The target was an archaeal RNA 2',3'-cyclic phosphodiesterase: MDVRTFVSIPIPNTSGLDPFMRDLKGIRGIKPSPTAQMHITLKFIGDIPEEKVDVVEECVLKSVSGISKGRISVKGTGAFPNQKAPRIIWAGVETSLPLEKMSADIGSRLEAEGIPFDTKPFKPHITVARVEGRPDISRILHNYSATEFASFICPAVLIMKSELSPKGATHTIMRMCELR

The starting binder was a nanobody (VHH): QVQLQESGGGLVQAGGSLRLSCTTSGFTRRILLVSWFRQAPGEEREFVGAITLGLGSTDYADSVKGRFTISRDNAKNTFYLQMNSLKTEDTAVYYCAAARGVPPNYRGQEVYDYWGQGTQVTVSS

A model of the two together, with the target as the first chain:
Amino acid sequence: MDVRTFVSIPIPNTSGLDPFMRDLKGIRGIKPSPTAQMHITLKFIGDIPEEKVDVVEECVLKSVSGISKGRISVKGTGAFPNQKAPRIIWAGVETSLPLEKMSADIGSRLEAEGIPFDTKPFKPHITVARVEGRPDISRILHNYSATEFASFICPAVLIMKSELSPKGATHTIMRMCELR
Amino acid sequence: QVQLQESGGGLVQAGGSLRLSCTTSGFTRRILLVSWFRQAPGEEREFVGAITLGLGSTDYADSVKGRFTISRDNAKNTFYLQMNSLKTEDTAVYYCAAARGVPPNYRGQEVYDYWGQGTQVTVSS
Repeated sequence: MDVRTFVSIPIPNTSGLDPFMRDLKGIRGIKPSPTAQMHITLKFIGDIPEEKVDVVEECVLKSVSGISKGRISVKGTGAFPNQKAPRIIWAGVETSLPLEKMSADIGSRLEAEGIPFDTKPFKPHITVARVEGRPDISRILHNYSATEFASFICPAVLIMKSELSPKGATHTIMRMCELR
Repeated sequence: QVQLQESGGGLVQAGGSLRLSCTTSGFTRRILLVSWFRQAPGEEREFVGAITLGLGSTDYADSVKGRFTISRDNAKNTFYLQMNSLKTEDTAVYYCAAARGVPPNYRGQEVYDYWGQGTQVTVSS
């Protein structure tokens, strides 16, 4: 049985995003993400055999070995690919944790194990909404450009399963790889 | 492979308190979720509360929220259900259960791989 797998950092309290999400809901074409599912994706893997999840866990454990727990600040806003033609609206990430190195190390170890994964360049972010059409979001992004939505200590890196249903995606934690 | 054993049940007056324990043993690696359920005579098992391991997140059924607290003693591989302000409606057999993942439907008994034998709690008026 294949499981749609990704590696993430959870956001323990998303209530600080509520004003931003409320303003976004007022704009036609904005599809808000469920706040309970918000996360920072370190590596998207995709469909793999369920028995390979143990190999993914070993790759992640080795990649975060020796990395201490650290603070993450959810701050600022942006859009992919850009504000003029947005498809994804995001909240930014500020941290001294070496997220870029962690993501790269996970990728290298997965490759060595023959596990395919998404090779897009890593930019730490939290997807807060998807965009249809061409709404003007520049004012709202500017209004929240310096806002700190949350600050927390990152305790672990999670290995997640994503399942599609008529009600949207659901996420299951399959593994927890604790930081030091 | 994993064994769960509840203890601490008994008879208590309404308004009183009781603490249940769930001791885990055996091959407990990758247990990520421990929950309490209860079953009154003639009824289905119902969710009481859950704790996720590692993150420490808790969730409670509305009927017990504010009165019951789940905690863990890592040194003893033991999970507790502290039950305060007990009501006669809390009378039931209480079960601890464990799972190797944290699915979103964890309030459903079907997601748990391991179950204890249960401990009787009787709340008298």

The site combined a target strand, running through T172, I173, M174, R175 and M176, with a helix bearing the acidic D54 and E57. From the binder's CDR1 loop, R30 formed salt bridges with both acids and L32 rested on the strand. L55 in CDR2 lay against target P155 and M176. In CDR3, V102 shared a backbone hydrogen bond with target I173, and P103 sat on target T172.

Numbering is sequential along each chain and follows no antibody scheme. All structures and binding outcomes here are predictions, with no experimental measurements behind them. Each variant was made from the best design so far, called the parent sequence.

The R30L variant was predicted to be a weaker binder than the parent sequence. Arginine had paired with target D54 and E57 while lying against the like-charged R175. Leucine cannot form salt bridges, and the variant had no reliable pose, suggesting that attraction to the acids had outweighed any repulsion.

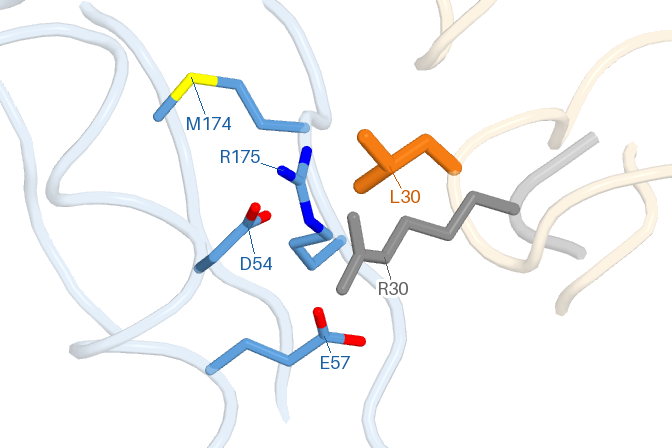
R30L laid onto the parent's pose near target D54, E57, M174 and R175, with the old side chain gray, the new one orange and target residues blue. Only one of the repeated predictions is pictured each time, with dashes for its possible hydrogen bonds; the description keeps to bonds found in a majority of the models.

If tested, G54V was expected to come out ahead of the parent sequence. Glycine in this CDR2 position had only grazed target M176 and E178, whereas valine reached L158, I173 and M176, probably burying more hydrophobic surface. Binder L55 shifted from target M176 to P12. The substitution was kept.

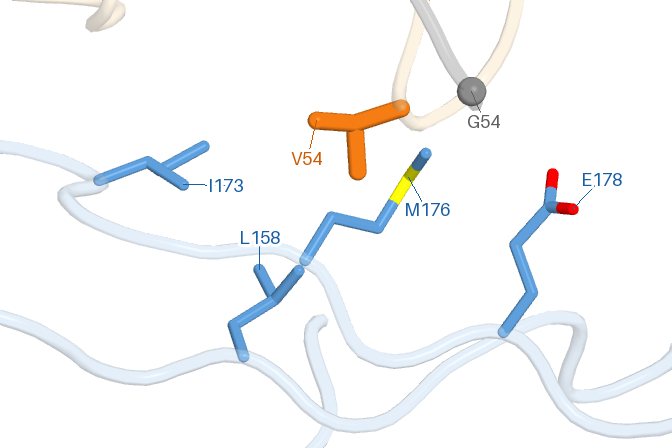
G54V beside target L158, I173, M176 and E178.

With R100K and G108R together, predicted binding appeared greatly enhanced. Binder R100 had brushed target I173 and M174, but K100 made no lasting contact, nor did either residue at position 108. The contacts did not explain the gain, and both CDR3 substitutions were carried forward.

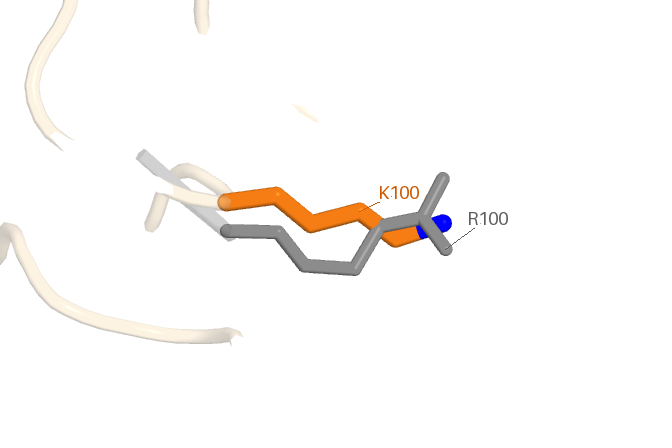
R100K, with no target residue near enough to be drawn.

R29S with Y112Q rendered the modelled binder far less sticky toward the target. Serine removed a salt bridge from CDR1 to target E57, and no convincing pose remained. The lost charge was a plausible cause, although Y112, which had no steady target contact, might have supported CDR3.

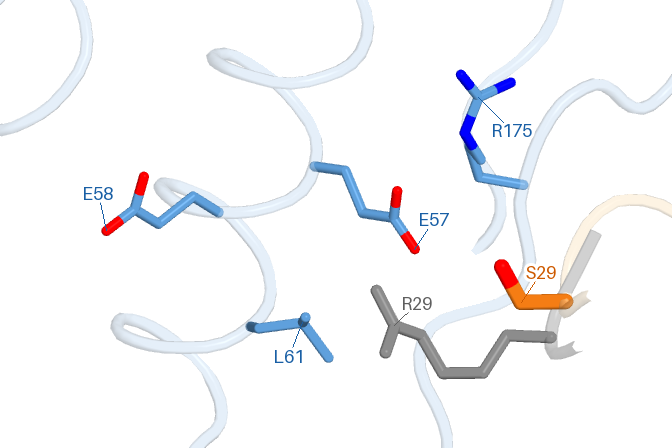
R29S near target E57, E58, L61 and R175.

The G101I variant was computed to bind much more strongly than the parent sequence. Glycine had skimmed target I173 and M174, while isoleucine settled against T172 and M174, probably covering exposed strand surface. Binder L32 also gained target I173, and binder P104 moved from target T172 to H171. This variant became the parent sequence.

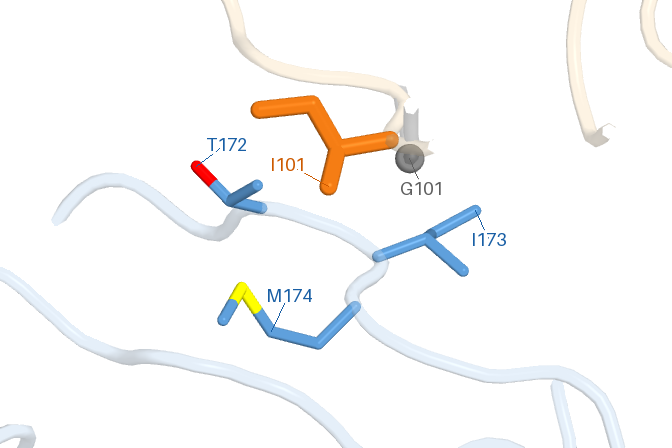
G101I beside target T172, I173 and M174.

A variant carrying R29L and V102I was expected to fall far behind the parent sequence. It could not be placed with confidence. Binder R29 had paired with target E57 and E58, which leucine cannot do. Isoleucine could in principle keep the backbone bond to target I173, but its extra bulk might have crowded it. The two effects could not be separated.

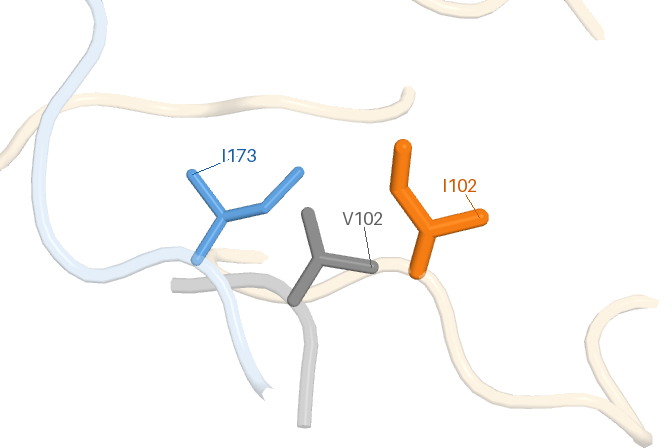
V102I beside target I173.

In the presence of L55I and P103T, predicted binding appeared diminished. Binder residue 55 still met target P10 and P12, and residue 103 still met T172, but binder I101 lost its contact with target M174. Proline restricts the backbone, so its removal may have loosened CDR3, though L55I could also have contributed.

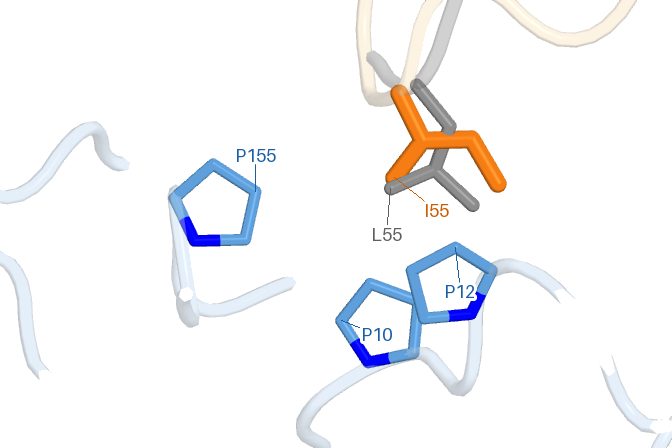
L55I near target P10, P12 and P155.

R29S with I101L made the binder less sticky in the prediction. Leucine preserved the contacts with target T172 and M174, whereas serine gave up the salt bridges to E57 and E58 and found no steady replacement. That made binder position 29 the likelier source of the loss.

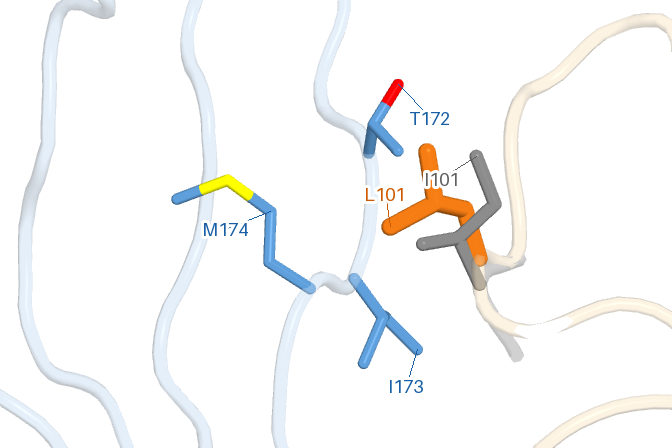
I101L beside target T172, I173 and M174.

The variant with L32Y and V54L was predicted to be a far weaker binder than the parent sequence. Binder L32 had rested on target I173, R175 and M176, and binder V54 on L158, I173 and M176. No dependable pose emerged, perhaps because one or both larger side chains overfilled this shared patch.

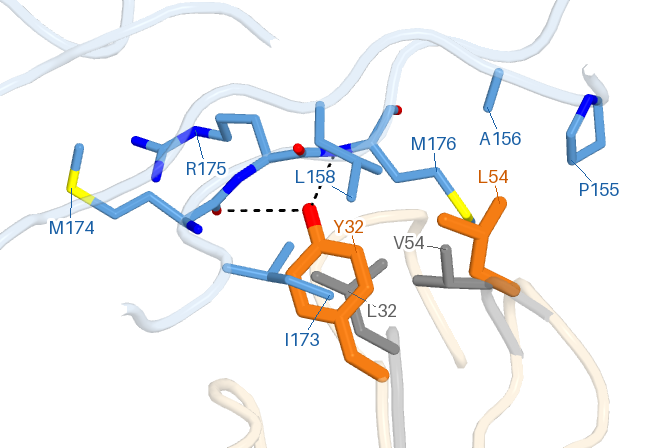
V54L and L32Y near target P155, A156, L158 and I173 through M176.

If tested, P103T with P104N was expected to trail the parent sequence by a wide margin. The prolines had fitted against target T172 and against T170 and H171, respectively. Their polar replacements made only glancing contact, and binder I101 again lost target M174. Both loop stiffness and close packing probably suffered.

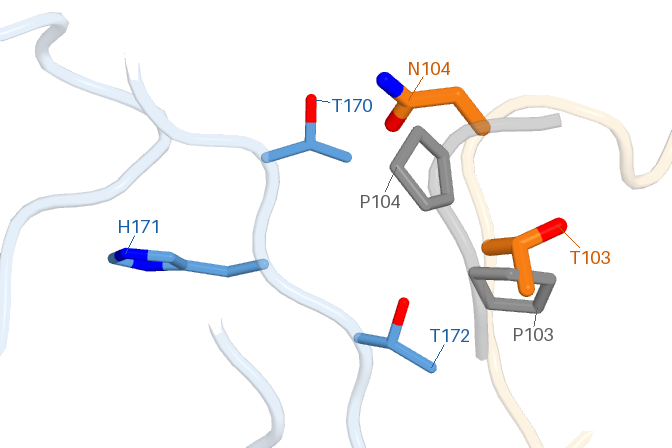
P104N and P103T beside target T170, H171 and T172.

With P103I alone, computed binding appeared sharply diminished. Proline had sat on target T172, and the isoleucine variant had no trustworthy pose. A hydrophobic side chain was evidently not enough, suggesting that the ring's shape or its restraint on the backbone mattered.

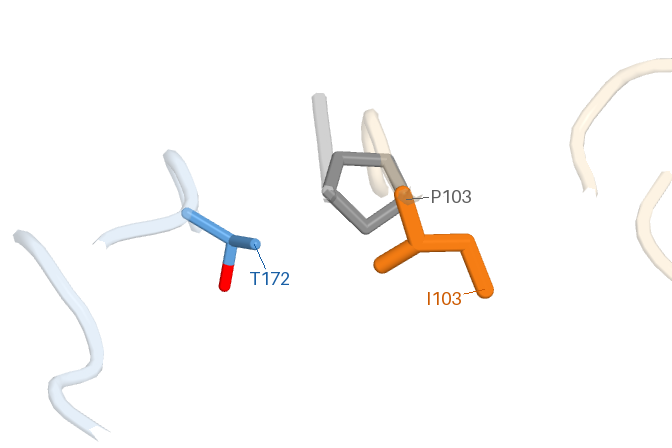
P103I beside target T172.

R29M with V54Y left the modelled binder much less sticky. Methionine lost the salt bridges to target E57 and E58. Tyrosine kept target L158 and M176 but exchanged I173 for P10, while binder L55 lost P10 and binder P104 lost target H171. The missing charge, displacement by the large ring, or both could have been responsible.

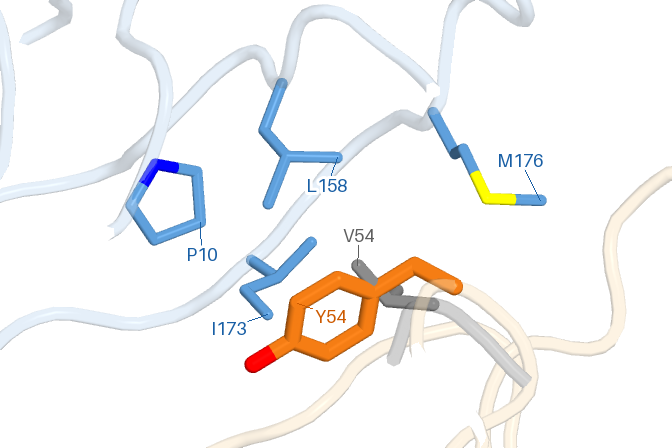
V54Y near target P10, L158, I173 and M176.

The variant with T52I and I101L was predicted to be a stronger binder than the parent sequence. Threonine had made no stable contact, but I52 reached target M176. L101 kept target M174 and released T172. Nearby, binder L32 gained M174, V54 traded L158 and I173 for E178, and L55 traded P12 for L158. The added hydrophobic contact at M176 may have helped, but neither substitution was tried alone. Both were kept.

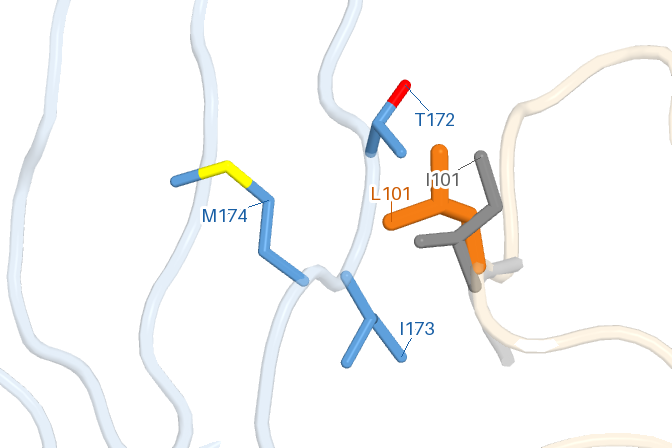
I101L near target T172, I173 and M174.

L53I with V54G was expected to come out about level with the parent sequence, which was retained. Either residue at binder position 53 only grazed target M176, and glycine reduced valine's packing on M176 and E178 to light contact. Valine had helped earlier, so its value seemed to depend on context. Perhaps I52 now covered M176 well enough, or L53I compensated.

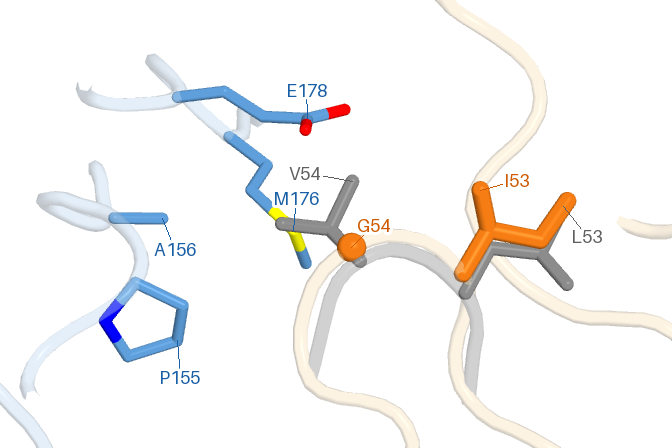
V54G and L53I near target P155, A156, M176 and E178.

In the presence of R30W, predicted binding appeared reduced. Arginine had paired with target D54 and leaned on R175, whereas tryptophan held no steady contact. As with leucine, a neutral side chain seemed unable to replace the charge.

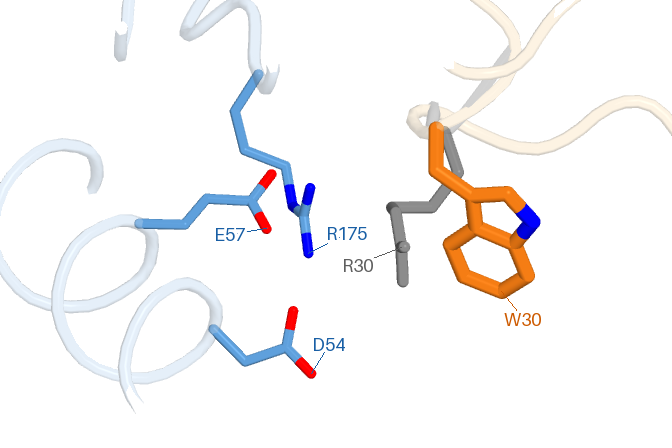
R30W near target D54, E57 and R175.

The best design carried T52I, G54V, R100K, G101L and G108R. It had a confidently modelled interface and was predicted to bind far better than the starting nanobody.

Its sequence was: QVQLQESGGGLVQAGGSLRLSCTTSGFTRRILLVSWFRQAPGEEREFVGAIILVLGSTDYADSVKGRFTISRDNAKNTFYLQMNSLKTEDTAVYYCAAAKLVPPNYRRQEVYDYWGQGTQVTVSS

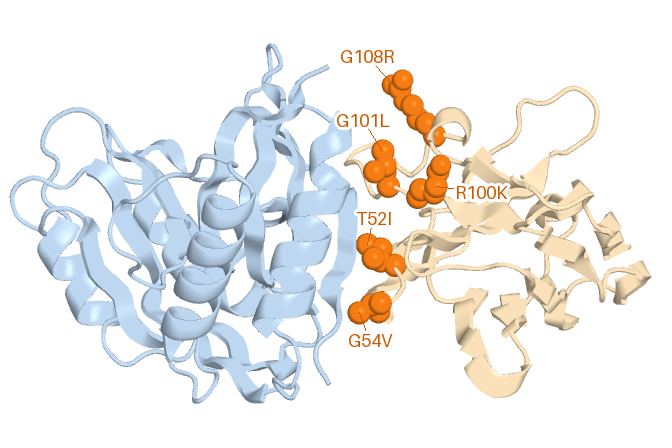
The whole final complex, with the target pale blue, the binder pale orange and side chains that differ from the start as orange spheres.

Overall, the predictions favored a binder that offered positive charge to the target's acidic helix and closely fitted hydrophobic side chains to its strands. Binder R29 and R30 supplied the charge, pairing with target E57 and D54. Binder L32, I52 and L55 gathered around target M176, joined by V54, which seemed less important in the later setting. In CDR3, the favored arrangement had leucine or isoleucine at 101 against target M174, V102 bonded to the I173 backbone, and prolines at 103 and 104 along target T170 to T172. Binder K100 and R108 were favored as a pair, for no reason visible in the contacts. The predictions argued against neutralizing either CDR1 arginine or replacing P103, and, less certainly because those substitutions came in pairs, against bulkier residues at binder positions 32, 54 and 102.